# Mutations in a minibinder against an S24 family peptidase

The target was an S24 family peptidase from Parabacteroides.

Target sequence: MKTNFEDIREAGYCYAAFRVVGDSMDNGLRDSFEDGDKLLVLPVSIEELKEGQSGFWVLEVGSSILFKQITKYDRGSETIVCHSLNPNYKDISVSVGQINKAYRVVQRRSKHTLYPAYEDI

Starting binder sequence: NKKIRKLFRNSVFDLMFAESEKELDELIEMLIDYIGEELGLNFSKKIKKKLFKLFKKTMKLVKKNGGMISEKDLDKYGDEFVKIIEEARN

The predicted pose of the binder on its target:
């Protein structure tokens, strides 16, 4: 799998911050995400989302904001599969045409730690 | 200067999570002390004031830009940060 973080930055993108809400990305392991964790994100074009779909994403779908792992893109149906790290949540399919904005998660910061506990993703 | 610039970047990213002006001011004070410890410098009151003003100016730009900051602006204000740190060393 391939990430395009450097390409996104060179396109004149701006860093933004989101806070994790809820437990859908919390599986109890150190590398999952708890409610209140902090995400540094970069906006990404829908075309680049189709090309670099692996990893963690914040997606604006209709009026909803989703934080998920994208595990695959089905070209025939133009849908992505959004995976929640919490096994109590089922995968959902999202039509690319329903996505208003996409942000790739590039760093996380656990609410349990400060500097220098940043994790690049 | 890579370490110094990285400290600035990470400080700005941390400040972007502040939820109020009071929290922002408190975090800036903490980050200035942390930076001094990381660089082995005992910042004078004058230097702390310059650093505080720089972080406030940077975060005013972030607010103006809808909670976002570009690499170009991080570099620009990072240059000012480097100058203040070098003043503190001399």
């Amino acid at each position: 799998m391939k990430t395009n973080f450097e390409d996104i930055r060179e396109a004149g993108y701006c860093y933004a911050a989101f806070r994790v809400v809820g437990d859908s990305m919390d599986n109890g392991l150190r590398d999952s995400f708890e409610d209140g964790d902090k995400l540094l994100v970069l906006p990404v074009s829908i075309e680049e989302l189709k090309e670099g779909q692996s990893g963690f994403w914040v997606l604006e779908v209709g009026s909803s904001i989703l934080f998920k792992q994208i595990t695959k893109y089905d070209r025939g149906s133009e849908t992505i599969v959004c995976h929640s790290l919490n096994p109590n949540y089922k995968d959902i399919s999202v039509s690319v045409g329903q996505i208003n904005k996409a942000y790739r998660v590039v760093q996380r910061r656990s609410k349990h730690t400060l500097y220098p506990a940043y994790e690049d993703i | 200067n890579k370490k110094i610039r990285k400290l600035f970047r990470n400080s700005v990213f941390d400040l972007m999570f502040a939820e109020s002006e009071k929290e922002l001011d408190e975090l800036i004070e903490m980050l200035i002390d942390y930076i001094g410890e990381e660089l082995g410098l005992n910042f004078s009151k004058k230097i702390k004031k310059k650093l505080f003003k720089l972080f406030k100016k940077t975060m005013k730009l972030v607010k103006k830009n809808g909670g976002m900051i570009s690499e170009k602006d991080l570099d620009k204000y990072g240059d000012e940060f480097v100058k203040i740190i070098e003043e503190a060393r001399n």

All structures were predicted, and every judgment of binding was computed from them rather than measured.

## Design 1: N10E

The N10E variant was predicted to bind on par with the starting binder, which remained the reference, the best design so far and the basis for the next. Binder Asn10, in helix 1, rested against target Tyr115. Glutamate kept that contact, but its extra length and charge found no new partner.

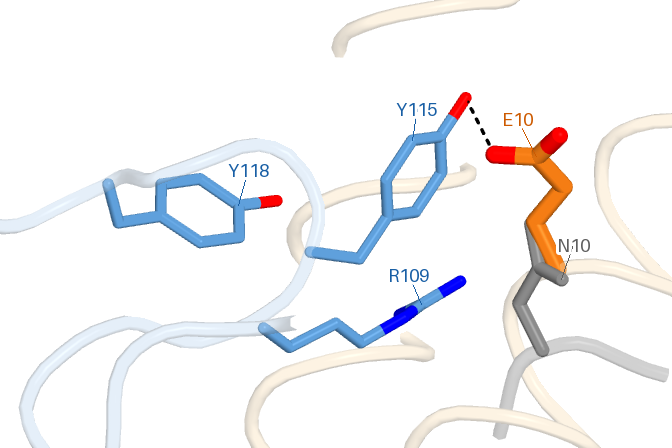
N10E near target Arg109, Tyr115 and Tyr118, with the old side chain gray, the new one orange and target residues blue. These views use one predicted model apiece and draw its polar contacts as dashes; the text counts only contacts that most of the models share.

## Design 2: L74I

For L74I, the modelled interface bound about the same, and the reference stayed. Leucine and its isomer isoleucine both packed against target Tyr15 from helix 4. Binder Leu31 lost its contact with target Tyr115, at no evident cost.

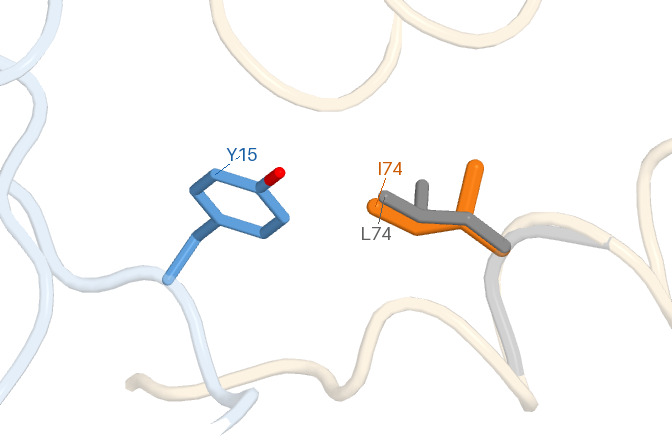
L74I beside target Tyr15, with the old binder laid onto the new pose.

## Design 3: S11M, I69Y and E71W

Together, S11M, I69Y and E71W seemed to hurt predicted binding and were dropped. In the reference, binder Ser11 in helix 1 grazed target Tyr115, and loop residue Ile69 shared a backbone hydrogen bond with target Tyr15. Binder Glu71, in helix 4, formed a salt bridge to target Arg9 and a hydrogen bond to Tyr15. The bulkier variant could not be placed reliably, and no single mutation could be blamed.

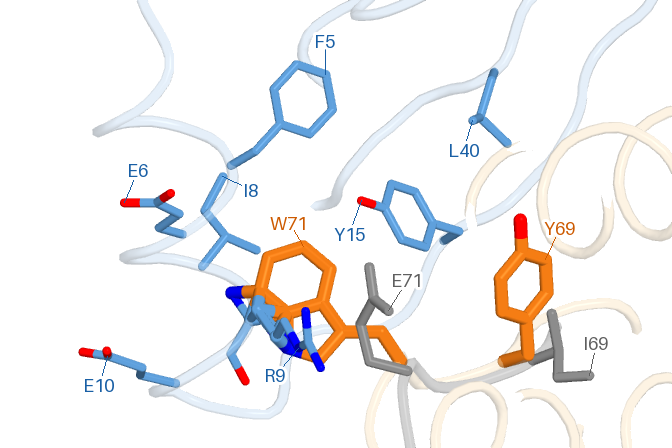
E71W and I69Y, with target residues including Phe5, Arg9, Tyr15 and Leu40.

## Design 4: I69N

With I69N in place, the binder was predicted to underperform the reference, and its position on the target became uncertain. Asparagine could in principle make the same backbone bond to target Tyr15, so that contact did not explain the loss. Isoleucine, which was retained, may have helped hold the binder's loop in shape.

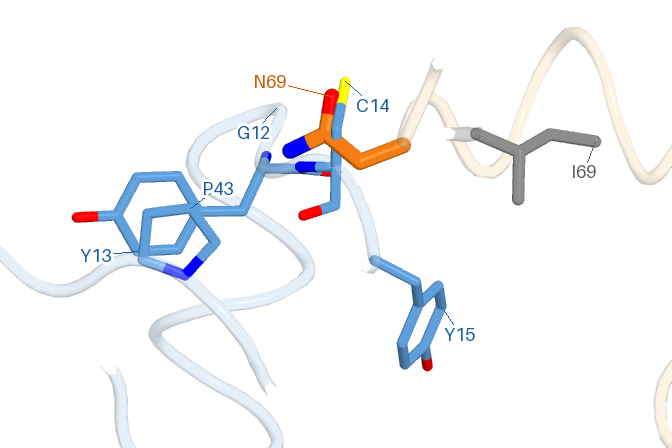
I69N laid onto the earlier design's pose, near target Tyr13, Cys14, Tyr15 and Pro43.

## Design 5: F13K

F13K was expected to weaken the complex and was not kept. Binder Phe13, in helix 1, nestled against target Tyr15, Leu40 and Tyr118, whereas the lysine variant had no dependable placement. This largely hydrophobic patch probably suited a nonpolar ring better than a charged group that prefers water.

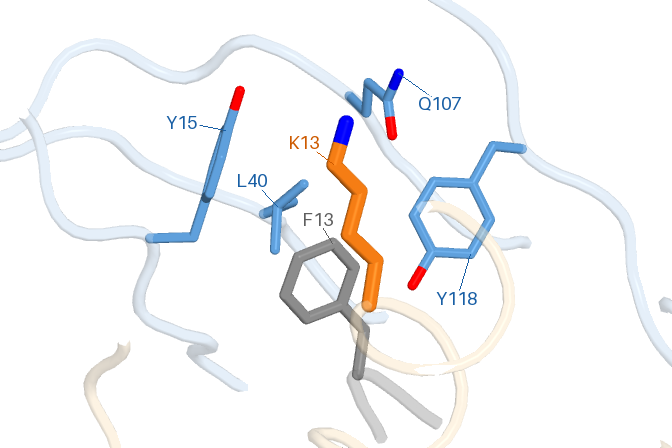
F13K among target Tyr15, Leu40, Gln107 and Tyr118.

## Design 6: D14E

Computed binding for D14E was stronger than that of the reference, and this variant became the new reference. Binder Asp14, in helix 1, had a salt bridge to target Arg109 and a backbone-mediated hydrogen bond with Tyr118. Glutamate still engaged both and added a salt bridge to target Lys38. Its extra methylene plausibly let one carboxylate reach both positive charges. Nearby, binder Phe17 traded contact with target Leu39 for Phe18.

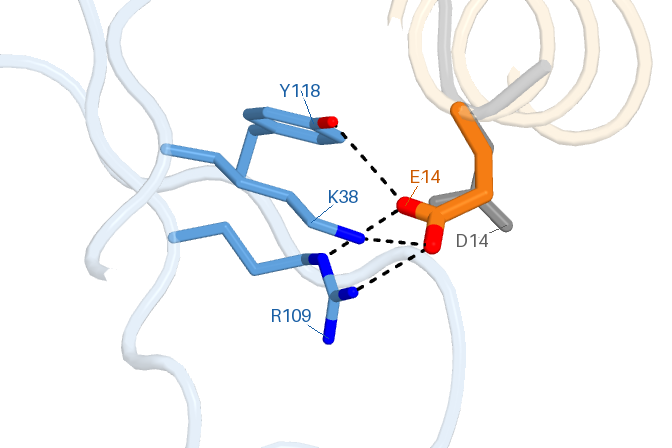
D14E with target Lys38, Arg109 and Tyr118.

## Design 7: N65Q

For N65Q, the predicted interface bound much as before, so the reference was unchanged. Binder Asn65, in helix 3, had no consistent target partner. The longer glutamine gained a backbone-mediated hydrogen bond with target Thr3, which perhaps did little more than replace a bond to water.

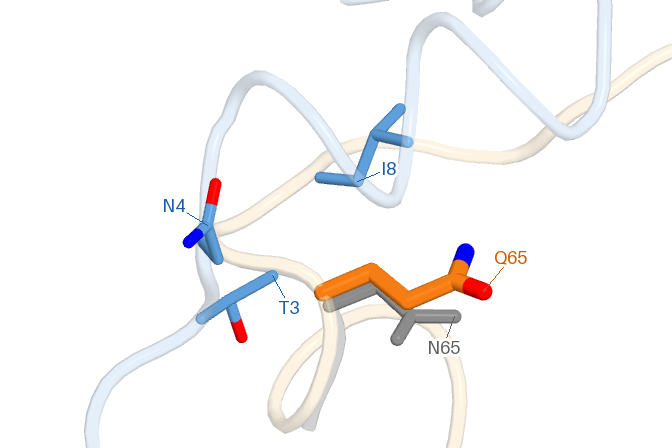
N65Q near target Thr3, Asn4 and Ile8.

## Design 8: Y34Q

Y34Q appeared to hurt modelled binding and was set aside. Binder Tyr34, in helix 2, lay against target Tyr115, while glutamine made no lasting contact. The small polar amide was probably a poor substitute for a broad aromatic surface.

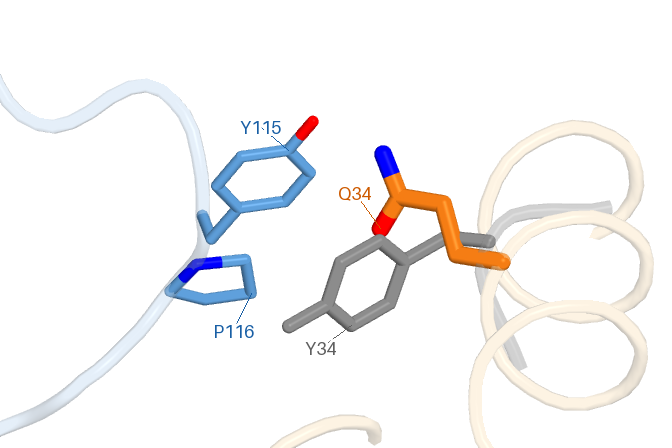
Y34Q beside target Tyr115 and Pro116.

## Design 9: F13K, G67R and E71I

Carrying F13K, G67R and E71I, the binder fell far below the reference in the prediction and was discarded. No trustworthy bound arrangement emerged. The mutations removed the ring of binder Phe13, put a large cation where loop residue Gly67 had brushed target Tyr15 and Ala16, and took away the Glu71 carboxylate that bonded to target Tyr15. F13K had been unfavorable alone, but its share here was not isolated.

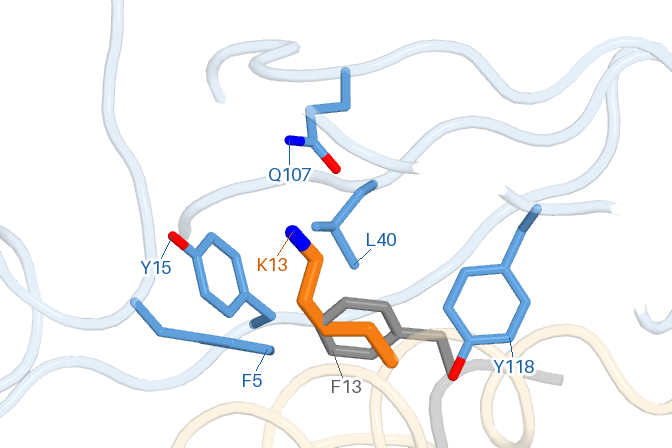
F13K with target Phe5, Tyr15, Leu40, Gln107 and Tyr118.

## Design 10: F17H

F17H was expected to leave the complex about as strong and was not adopted. Binder Phe17, in helix 1, touched target Ala17, Phe18, Lys38, Leu40 and Tyr118, with a backbone hydrogen bond to Arg19. Histidine kept the packing on Ala17, Phe18 and Lys38 and hydrogen-bonded to Tyr118, while binder Asn10 gained a bond to the backbone of target Pro116. These polar gains may have offset the lost contacts.

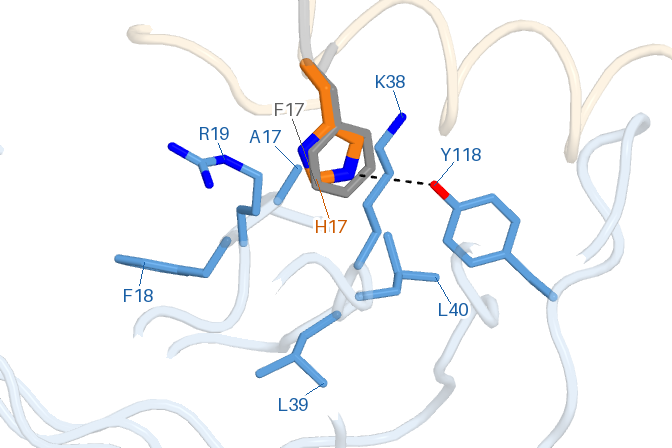
F17H among target residues including Ala17, Phe18, Lys38 and Tyr118.

## Design 11: I69E

Predicted binding for I69E was far weaker than that of the reference, so isoleucine stayed. The variant could not be docked with confidence, leaving the backbone bond to target Tyr15 in doubt. As with asparagine, losing the branched hydrophobic side chain may have unsettled the binder's loop, with charge perhaps adding to the cost.

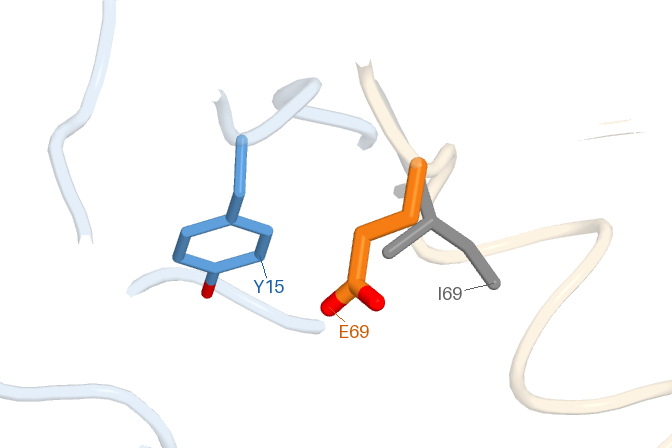
I69E beside target Tyr15.

## Design 12: G67A

For G67A, the computed interface bound essentially no differently, and the reference stood. Glycine and alanine both only skimmed target Tyr15 and Ala16. The binder's loop apparently had room for a methyl group but gained nothing from it.

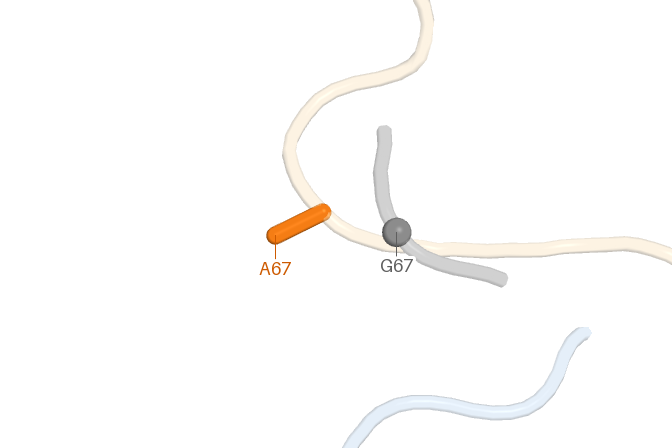
G67A, with no target residue close enough to be drawn.

## Design 13: F13H

F13H seemed to hurt predicted binding badly and was rejected. Where binder Phe13 had fitted against target Tyr15, Leu40 and Tyr118, histidine gave no reliable complex. The same substitution had been tolerated at binder position 17. Position 13 therefore seemed to need phenylalanine's size and hydrophobicity, which a smaller polar ring could not supply.

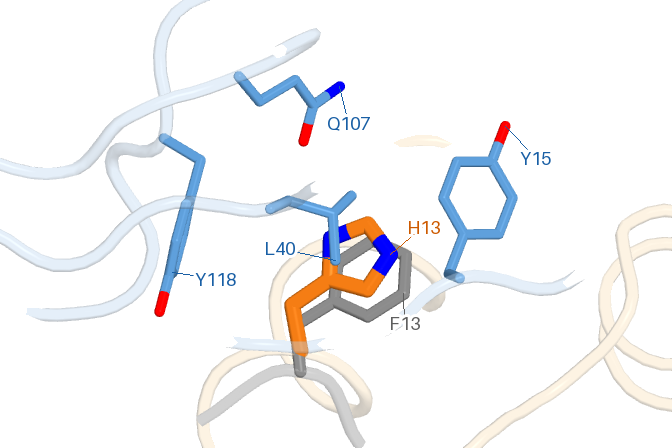
F13H among target Tyr15, Leu40, Gln107 and Tyr118.

## Design 14: E71M

With E71M, the binder was computed to underperform the reference, and glutamate was retained. Methionine preserved the backbone bond with target Tyr13 and the packing against Tyr15, but lost the hydrogen bond to Tyr15. That loss was a likely cause, though other contacts shifted too: binder Phe17 exchanged packing on target Tyr118 for Arg19, and binder Asn10 bonded to the backbone of target Pro116.

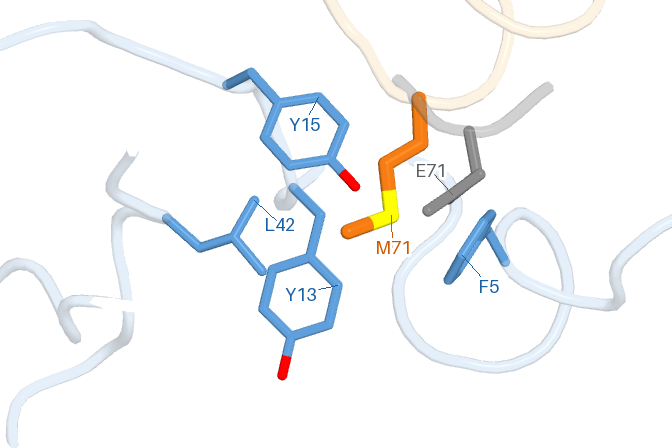
E71M near target Phe5, Tyr13, Tyr15 and Leu42.

## Design 15: E14R, L31M and G66A

E14R, L31M and G66A were expected to weaken the complex greatly and were not carried forward. The variant's placement was unresolved. Binder Glu14 had paired with target Lys38 and Arg109, so repulsion of the new arginine was plausible. However, binder Leu31 in helix 2 had contacted target Pro116, and Gly66, though without a regular target partner, might have shaped its loop. The three effects could not be separated.

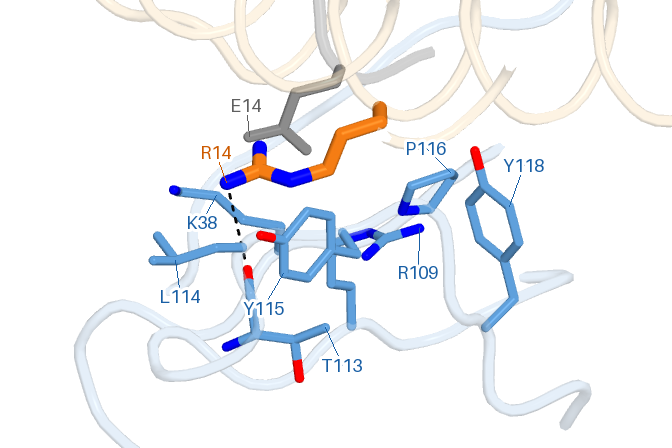
E14R with target residues including Lys38, Arg109, Pro116 and Tyr118.

## Design 16: I69F

Modelled binding for I69F was weaker than that of the reference, which was kept. Again no convincing arrangement replaced the one in which binder Ile69 bonded to the backbone of target Tyr15. Phenylalanine is nonpolar, so hydrophobicity alone seemed insufficient. Isoleucine's compact, branched shape may have mattered as well.

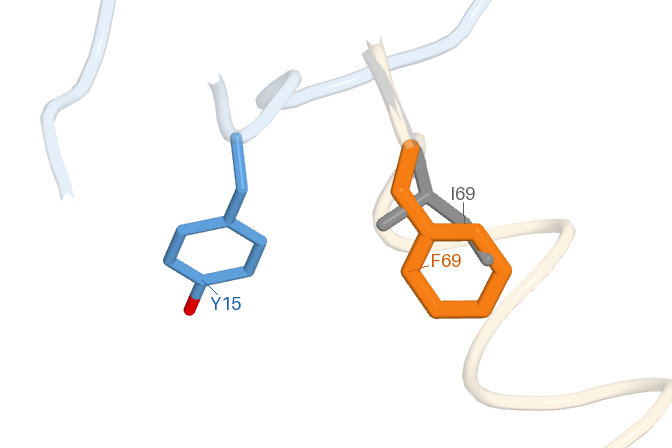
I69F beside target Tyr15.

## Design 17: N10D, N65Q and S70G

For N10D, N65Q and S70G together, the predicted interface bound far better, and all three joined D14E in the new reference. Binder Asn10 had leaned on target Pro116; aspartate instead packed against Ala117 and Tyr118 and hydrogen-bonded to the Tyr118 backbone. Binder Lys6 also gained a bond to that backbone, while binder Glu14 and Phe17 added packing on target Arg109 and Arg19, respectively.

Binder Gln65 had no stable target contact, and loop residue Gly70, like the serine before it, only grazed target Tyr13 and Cys14. The contacts thus suggested a role for N10D, whose short carboxylate suits a backbone NH group. It was never tested alone, however, and glycine could have helped by relaxing the loop.

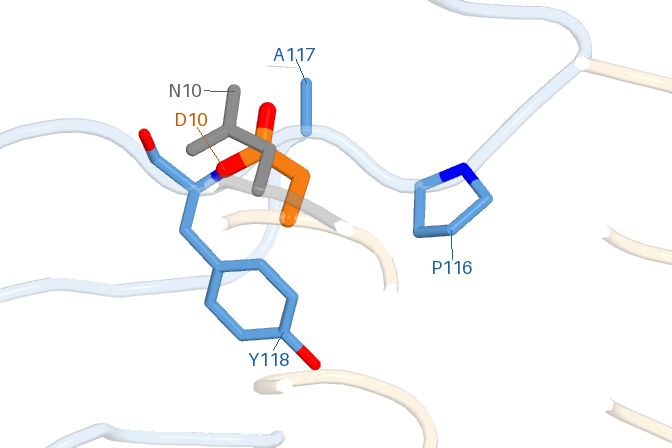
N10D with target Pro116, Ala117 and Tyr118.

## Design 18: F13K

On this reference, F13K appeared to hurt computed binding severely and was dropped. With no ring to meet target Tyr15, Leu40 and Tyr118, the binder again lacked a credible placement. The added contacts along helix 1 evidently could not compensate.

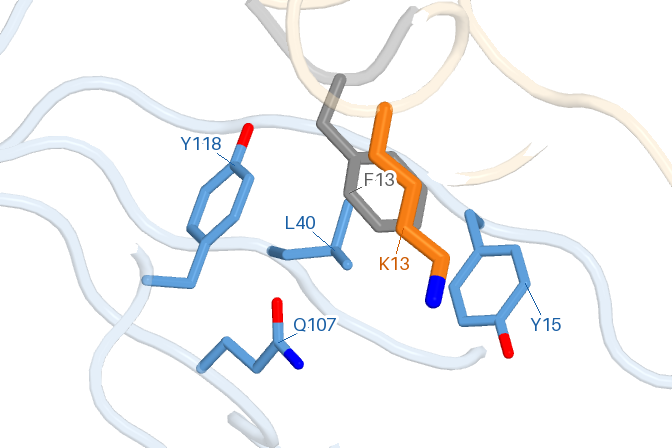
F13K near target Tyr15, Leu40, Gln107 and Tyr118.

## Design 19: D10N, E26K and E71D

With D10N, E26K and E71D in place, the binder was predicted to fall far short of the reference, which stood. Binder residue 10 gave up target Ala117 and Tyr118 for Tyr115, and binder Lys6 lost its bond to the Tyr118 backbone. Binder Phe17 left target Phe18 but gained a backbone hydrogen bond with Arg19.

Binder position 26, in helix 2, had no persistent target contact before or after. Binder Asp71 kept the interactions with target Tyr15 and added a backbone bond with Tyr13. The losses again suggested that Asp10 mattered, although the other two mutations could have contributed.

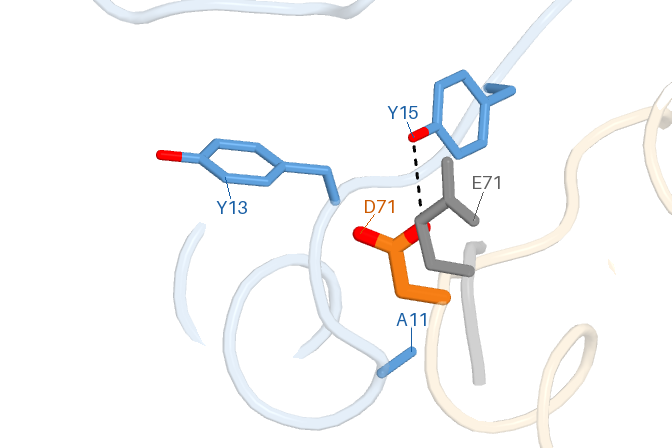
E71D near target Ala11, Tyr13 and Tyr15.

## The resulting binder

Design 17 was the best overall. It carried N10D, D14E, N65Q and S70G, had a confidently modelled interface, and was predicted to bind far better than the starting binder.

Final sequence: NKKIRKLFRDSVFELMFAESEKELDELIEMLIDYIGEELGLNFSKKIKKKLFKLFKKTMKLVKKQGGMIGEKDLDKYGDEFVKIIEEARN

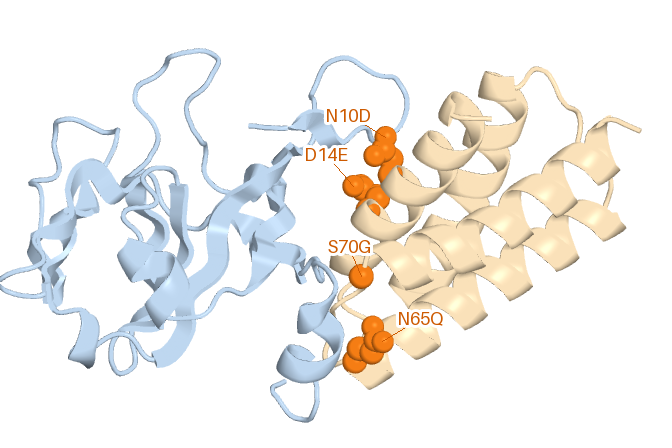
The whole final complex, with the target pale blue, the binder pale orange and side chains that differ from the start as orange spheres.

## What this target wants from a binder

The predictions favored an interface built largely on binder helix 1. Position 13 needed a hydrophobic ring, phenylalanine, against target Tyr15, Leu40 and Tyr118. Position 14 did best with glutamate, long enough to bridge target Lys38 and Arg109. Binder Asp10 and Lys6 held the backbone of target Tyr118, with Lys6 also pairing with target Glu119, though the case for Asp10 rested on combined mutations. Binder position 17 accepted either phenylalanine or histidine.

Elsewhere, the predictions favored aromatic binder Tyr34 against target Tyr115. Around target Tyr15, they favored branched Ile69 in the binder's loop, a hydrogen-bonding glutamate at 71, and leucine or isoleucine at 74. The changes to avoid were lysine or histidine at 13, glutamine at 34, polar or aromatic replacements at 69, methionine at 71 and, less certainly, a positive charge at 14.